Target, thioredoxin from Bacillota: MSELIQEIIGEEEFNNALSGDMPVVVDFWATWCGPCRMQAPILEEFAKEAQGKAKVVKVDVDENEAIAAKYNIMSIPTLMVFKNGESAEKSVGLTSAAKLSEMVLKHV
Starting binder, an antibody Fv with heavy and light chains: VH: EVKLVESGGGLVQPGGSLRLSCATSGFDFSEYSFAWVRQPPGKALEWLAFIWAGSDPETTDYSASVKGRFTISRDNSQSILYLQMNTLRAEDSATYYCARLVAGIDGREYWGQGTLVTVSA VL: QVLMTQTPLSLPVSLGDQASISCRSSQSLLSSYGKDNLEWYLQKPGQSPKLLIYKASKRASGVPDRFSGSGSGTDFTLKISRVEAEDLGVYYCFQRSQAPFTFGGGTKLEIK

The predicted pose of the binder on its target:
Amino acid sequence: MSELIQEIIGEEEFNNALSGDMPVVVDFWATWCGPCRMQAPILEEFAKEAQGKAKVVKVDVDENEAIAAKYNIMSIPTLMVFKNGESAEKSVGLTSAAKLSEMVLKHV
Amino acid sequence: EVKLVESGGGLVQPGGSLRLSCATSGFDFSEYSFAWVRQPPGKALEWLAFIWAGSDPETTDYSASVKGRFTISRDNSQSILYLQMNTLRAEDSATYYCARLVAGIDGREYWGQGTLVTVSA
Amino acid sequence: QVLMTQTPLSLPVSLGDQASISCRSSQSLLSSYGKDNLEWYLQKPGQSPKLLIYKASKRASGVPDRFSGSGSGTDFTLKISRVEAEDLGVYYCFQRSQAPFTFGGGTKLEIK
Repeated sequence: MSELIQEIIGEEEFNNALSGDMPVVVDFWATWCGPCRMQAPILEEFAKEAQGKAKVVKVDVDENEAIAAKYNIMSIPTLMVFKNGESAEKSVGLTSAAKLSEMVLKHV
Repeated sequence: EVKLVESGGGLVQPGGSLRLSCATSGFDFSEYSFAWVRQPPGKALEWLAFIWAGSDPETTDYSASVKGRFTISRDNSQSILYLQMNTLRAEDSATYYCARLVAGIDGREYWGQGTLVTVSA
Repeated sequence: QVLMTQTPLSLPVSLGDQASISCRSSQSLLSSYGKDNLEWYLQKPGQSPKLLIYKASKRASGVPDRFSGSGSGTDFTLKISRVEAEDLGVYYCFQRSQAPFTFGGGTKLEIK
């Protein structure tokens, strides 16, 4: 697990991660998800490039059922961008580096 | 109301092909993953294929029994799931179900009623 | 591919009895976060399968509390505390730990 990407356990930790001025990228995933494995290196590279500009966290849907239900996550991977604690962008399925950058730049 | 309705089953000779359709309604098709599952008469359920959600389907998974012969696909614009079955064998005779399976979250799965495929000389 | 072995193949009961069904997987279904990716389904005659239990022990919406799941890793059990007529049918375990996902061979719960 990269030190640049926080793995969320529970709603308190999730809400704390959403605080502040920077946009927050949330990767909803699970261990049995093949496309989530493909998403991981894209997310790692983005996190390196976006230090100081955007925050990146991961939410395992099997560990965080309440969070996944709150945001109506029906399939994985799903990436969401939060700004000021509110959902701003959502991409269902494997998300390219270009699309991820586009979604985040709208909120920098 | 969520609905899944399979069609395209029937009688086919060994070595033949069929395309099954699963018409869906009552939900946002593009946000879900889907499976095909079959059940030969009097026998156990067998998972066949899985297709992940997204605007462009990127990955699929197949059981060893059908890999290379069957192709799962989706048409997000029409909200239809497909199973192309090629090189059919007698052991492929079964009722075929489509299923909307949520990714391990809260058990919100739905199944169709099935379509019968019979492979016979 | 993960092999799922159910026992027994057939389980005759009287109404009101307790019933117990076992499922064993060829490899662990336990995730890195301590959750077992094991489900139980009931298929009644002429019907599509319906989910009863997910994550080994959690009841799906609308499933009576007489159904309970237990076990971890490779050994799992479904119990029905007081069998009712609507509980009759074939029970399947199903693993979601690794694609391709796989069903067990089924256990038929039937009146003795």

Residues were numbered sequentially along each chain as shown, not by an antibody scheme. The structures and the binding outcomes below were all computed from models of target and binder, not measured, and whether any of these designs really binds is unknown.

Thioredoxin is a small redox protein whose active site is the WCGPC motif, here W32 to C36. The modelled site took in that motif, the neighboring M74-S75-I76 loop, and the strand and loop from K90 to S96. To one side lay an acidic patch of E7, D60, D62, E63 and E65.

In the starting model, the heavy chain covered the motif and its neighboring loops. Heavy W52 packed against target W32, C33, P35 and I76, heavy E31 paired with K90, and heavy Y32 and V102 rested on M74. The light chain faced the acidic patch, with K55 and K58 forming salt bridges there and Y33 hydrogen-bonding to E7. This starting design was the first template.

### Heavy P57F

This variant carried heavy P57F in CDR-H2. Predicted binding to the target was enhanced by it, and the variant became the template. P57 had made no steady contact with the target, whereas F57 packed against L94 and S96. The likely reason is that a large aromatic ring offered L94 a nonpolar surface that proline had not.

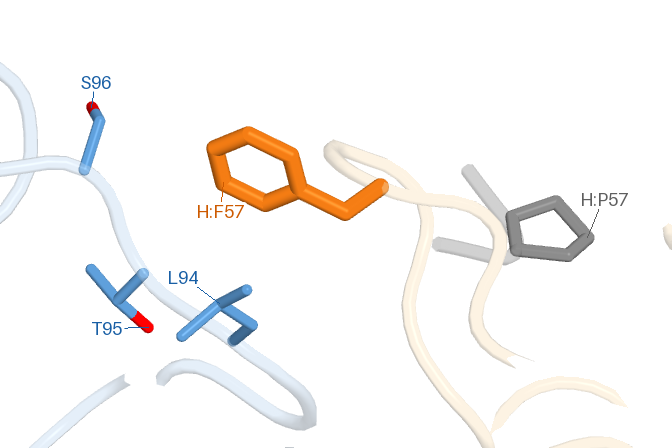
Heavy P57F beside target L94, T95 and S96, with the old side chain in gray, the new one in orange and the target's residues in blue. These views use one predicted model apiece and draw its polar contacts as dashes; the discussion ignores those that don't recur across predictions.

### Heavy I105G

Given heavy I105G in CDR-H3, the model expected binding that was essentially unaltered, and the template stayed as it was. I105 had packed on target A69; G105, with no side chain, made no steady contact. The I105 contact therefore seems to have contributed little to the prediction, though the model does not show why its loss cost nothing.

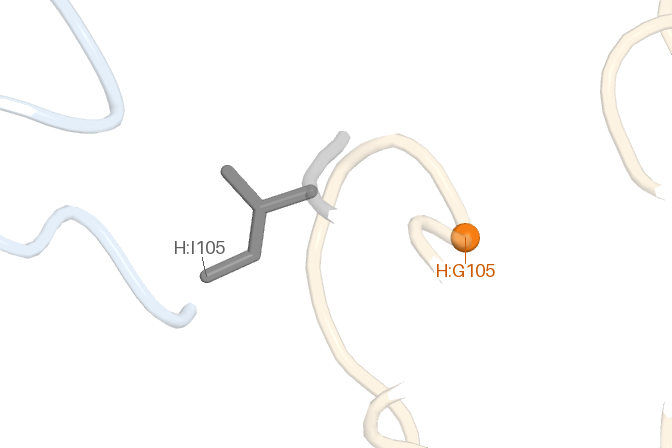
Heavy I105G, where no target residue lies close enough to be drawn.

### Heavy F57N

With heavy F57N, the predicted association of the binder with the target seemed to deteriorate, so F57 was kept in the template. The packing on L94 and S96 disappeared, and N57 put no steady contact in its place. Asparagine is smaller and polar, which probably made it a poor partner for L94.

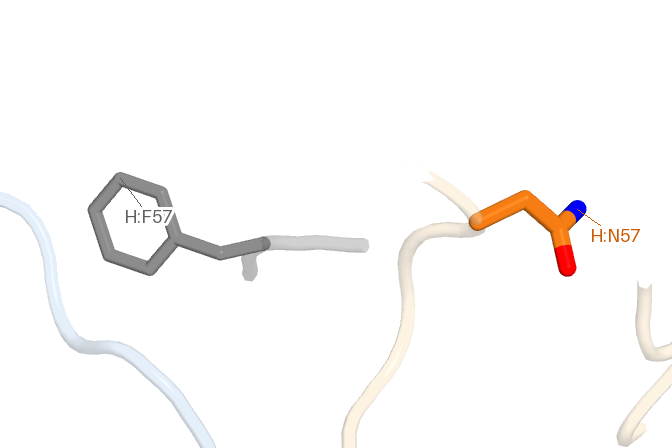
Heavy F57N, where no target residue lies close enough to be drawn.

### Heavy W52H

Here heavy W52H, in CDR-H2, was examined. Predicted binding was greatly diminished by it, and the template did not change. W52 had packed across target W32, C33, P35 and I76. The model could not place H52 reliably, so its contacts cannot be read. Histidine is smaller and more polar than tryptophan, and it probably could not supply the same broad nonpolar surface over the motif.

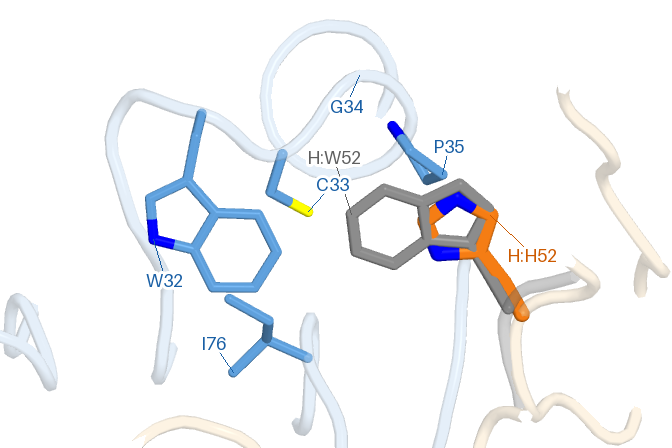
Heavy W52H near target W32, C33, G34, P35 and I76.

### Light Y33R

Given light Y33R in CDR-L1, the model expected improved binding, and this variant became the new template. Y33 had hydrogen-bonded to E7 and packed on W29, D60 and E63. R33 instead formed salt bridges with E7 and D60 while packing on T31 and E63, and nearby light S31 now packed on T31 as well. A positive charge among several acidic residues is the probable source of the gain.

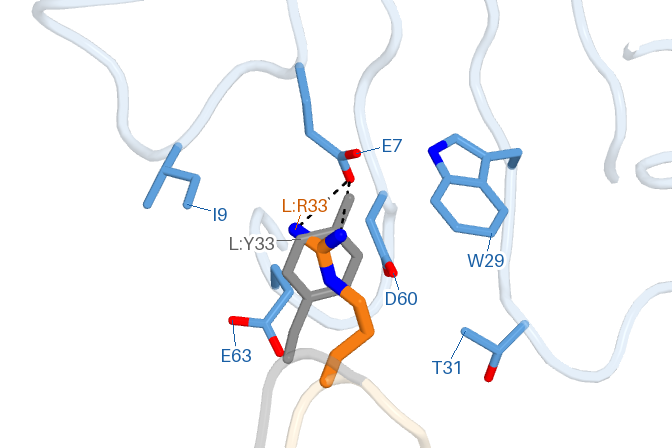
Light Y33R among target E7, I9, W29, T31, D60 and E63.

### Heavy W52I with light S97A

With heavy W52I and light S97A together, the predicted association of the binder with the target seemed to deteriorate badly, and the template was retained. Heavy W52 had packed on W32, C33, P35 and I76, while light S97, in CDR-L3, had only grazed W32. Neither replacement was placed reliably. The two effects cannot be separated here, but W52 had far more contact to lose, and isoleucine has no aromatic ring with which to cover the motif.

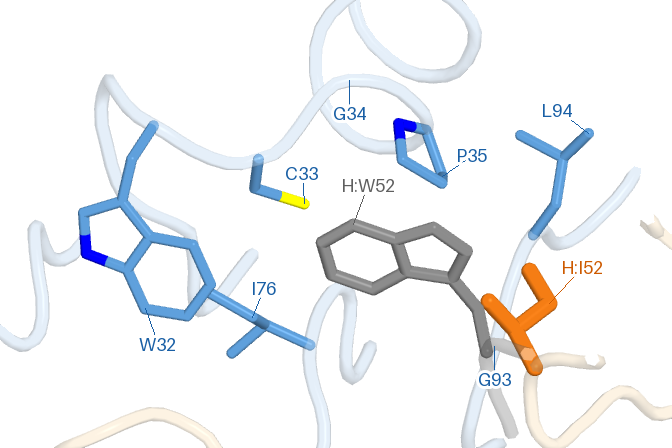
Heavy W52I near target W32, C33, G34, P35, I76, G93 and L94.

### Heavy S55D

Here heavy S55D, in CDR-H2, was examined. Predicted binding was more or less unaffected by it, and the template stood. S55 had hydrogen-bonded to K99. D55 might have been expected to pair with that lysine, but in the model it only brushed V92. Elsewhere, heavy I105 picked up packing on E65. Adding a charge near an opposite one did not guarantee a salt bridge.

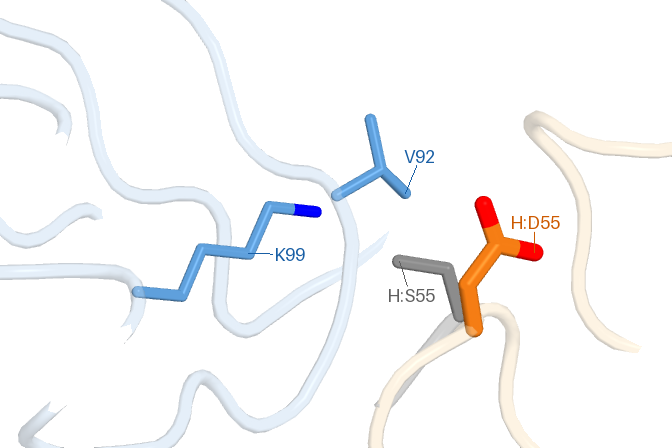
Heavy S55D near target V92 and K99.

### Heavy V102E with light R33Y

Given heavy V102E and light R33Y, the model expected diminished binding, and the template was left alone. E102, in CDR-H3, still packed on M74, as V102 had. Y33 kept a hydrogen bond to E7 but lost the salt bridges with E7 and D60. Contacts from heavy A103 to I76 and from light S31 and R96 also went. Losing the positive charge at light 33 fits the drop, although the pairing leaves the share due to V102E unknown.

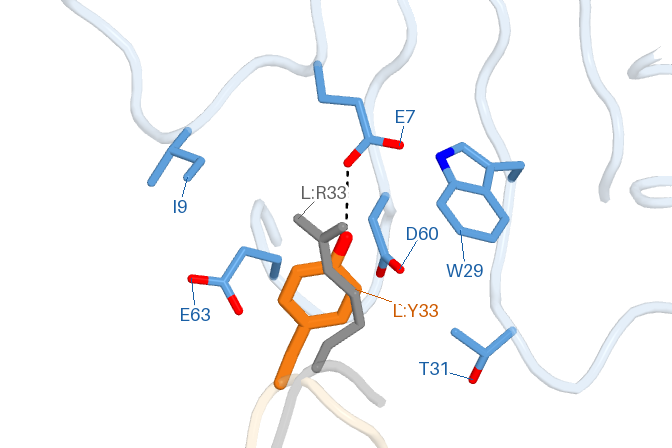
Light R33Y among target E7, I9, W29, T31, D60 and E63.

### Heavy V102A

With heavy V102A alone, the predicted association of the binder with the target seemed to hold, with no advance on the template, which was kept. V102 had packed on M74, and the smaller A102 barely reached it. Heavy A103 lost its packing on W32 and I76, while heavy I105 gained packing on A69. That last contact may have offset some of the loss, but the contacts do not settle the matter.

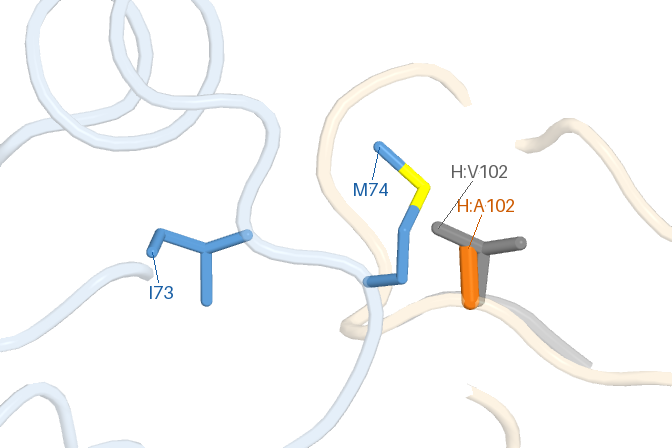
Heavy V102A near target I73 and M74.

### Heavy D56E with light S97D

Here heavy D56E and light S97D were examined together. Predicted binding was enhanced by the pair, and the variant became the template. E56 kept the hydrogen bonds that D56 had made to the side chain and backbone of S96, and also packed on K99, perhaps because glutamate is longer. Light D97 touched W32 as faintly as S97 had. Light R33 gained a salt bridge with E63 and light N37 packed on W32, while light K55 lost its salt bridge with E65. The credit belongs to the pair, since neither mutation was tried alone.

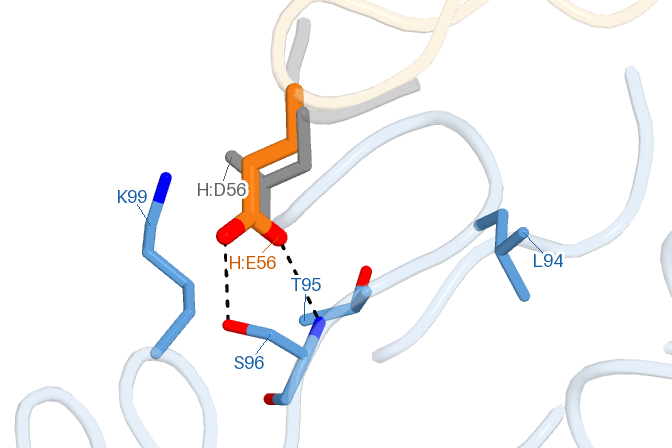
Heavy D56E near target L94, T95, S96 and K99.

### Heavy W52Y with light N37L

Given heavy W52Y and light N37L, the model expected binding that was about unaltered, so the template remained. Y52 packed on W32, C33 and P35, just as W52 had, and L37, in CDR-L1, added D62 to the W32 contact of N37. Light R33 lost its salt bridges with E7 and D60, while light K55 regained one with E65. Tyrosine probably sufficed because it too is a large aromatic, though light N37L could have masked a small effect.

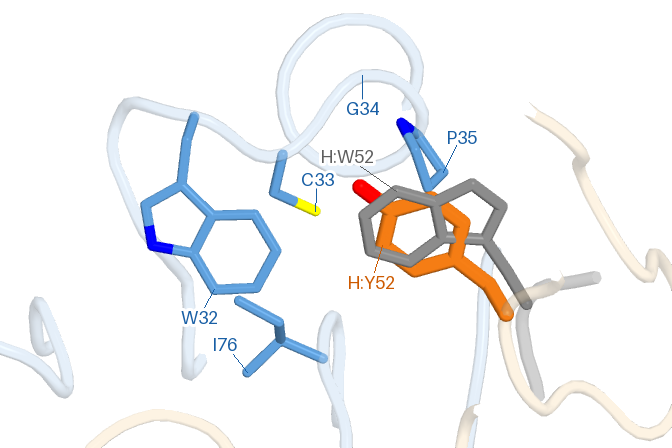
Heavy W52Y near target W32, C33, G34, P35 and I76.

### Heavy S55D with light A99M

With heavy S55D and light A99M, the predicted association of the binder with the target seemed to deteriorate, and the template was unchanged. D55 now hydrogen-bonded to V92 and formed a salt bridge with K99, while M99, in CDR-L3, just grazed W32. Light R33 lost its salt bridge with E63, and light S31 and K35 lost packing. These losses may have outweighed the new contacts, but the model does not clearly explain the result or assign it to either mutation.

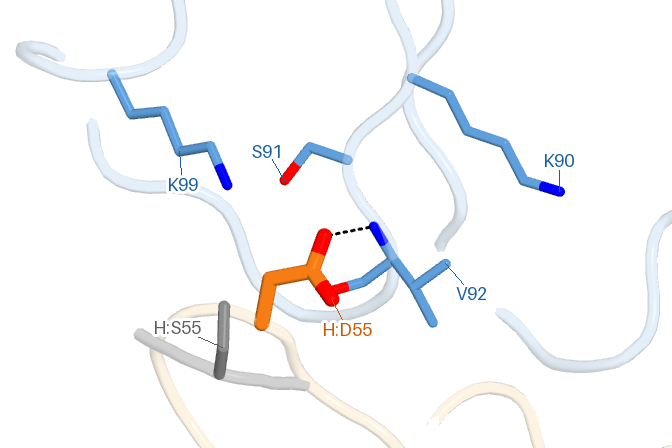
Heavy S55D near target K90, S91, V92 and K99.

### Heavy W52M

Here heavy W52M was examined. Predicted binding was greatly diminished by it, and the template kept W52. M52 packed on P35 and I76 but lost W32 and C33. New hydrogen bonds from heavy S33 to S75 and heavy S55 to S91 did not rescue the prediction. Methionine is nonpolar but not aromatic, which probably made it a poor cover for W32.

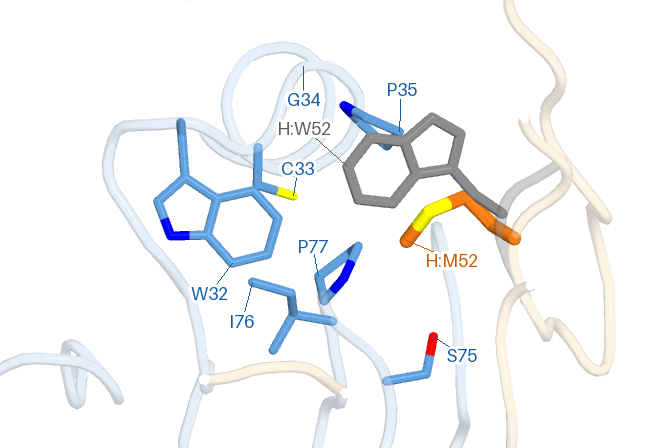
Heavy W52M near target W32, C33, G34, P35, S75, I76 and P77.

### Heavy S33D with light A99M

Given heavy S33D and light A99M, the model expected binding that was roughly unaltered, and the template was not replaced. D33, in CDR-H1, hydrogen-bonded to and packed on S75, which S33 had barely touched, and M99 packed on W32. Meanwhile, heavy E31 lost its salt bridge with K90 and its backbone hydrogen bond to S75. The gains and losses may simply have balanced.

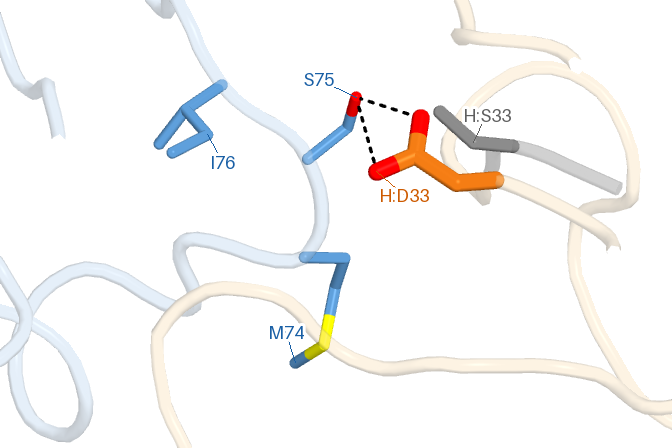
Heavy S33D near target M74, S75 and I76.

### The final design and its lessons

The overall best was the variant that added heavy D56E and light S97D to heavy P57F and light Y33R. Its predicted binding was far better than that of the starting design: VH: EVKLVESGGGLVQPGGSLRLSCATSGFDFSEYSFAWVRQPPGKALEWLAFIWAGSEFETTDYSASVKGRFTISRDNSQSILYLQMNTLRAEDSATYYCARLVAGIDGREYWGQGTLVTVSA VL: QVLMTQTPLSLPVSLGDQASISCRSSQSLLSSRGKDNLEWYLQKPGQSPKLLIYKASKRASGVPDRFSGSGSGTDFTLKISRVEAEDLGVYYCFQRDQAPFTFGGGTKLEIK

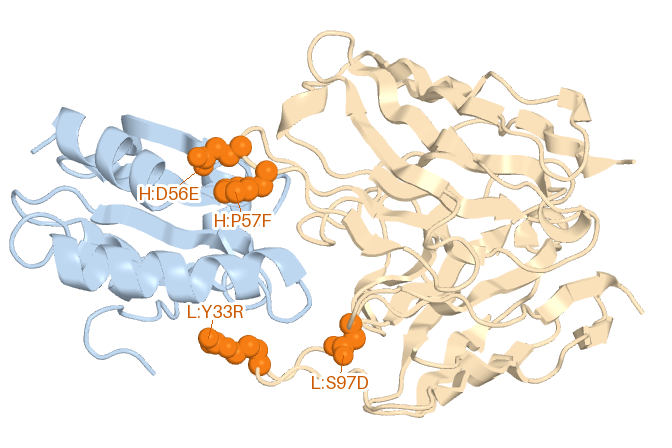
The whole final complex, with the target in pale blue, the binder in pale orange and the side chains that differ from the start as orange spheres.

The predictions favored a large aromatic side chain at heavy 52, over W32, C33 and P35. Tryptophan served there, and tyrosine held up when paired with light N37L. Histidine and methionine were each predicted to be far worse, as was isoleucine alongside light S97A.

At heavy 57, they favored phenylalanine against L94 and S96 over proline or asparagine. At light 33, they favored arginine, whose positive charge faced E7, D60 and E63; tyrosine was the weaker choice, though its return was tested only alongside heavy V102E. Light K35, K55 and K58 also faced acidic residues in the final model, but none was mutated, so their importance is untested.

Glutamate at heavy 56, near S96 and K99, was favored only together with light S97D. Heavy 102 and 105 tolerated trimming to alanine and glycine, respectively. Aspartate at heavy 55 or 33 brought no predicted gain, even when it made new polar contacts, and light A99M never helped in the pairs that carried it.

For this target, the predictions advised against giving up the broad aromatic cover over the active-site motif or the positive charge facing the acidic patch, and against counting a new contact as a gain without checking what was lost elsewhere.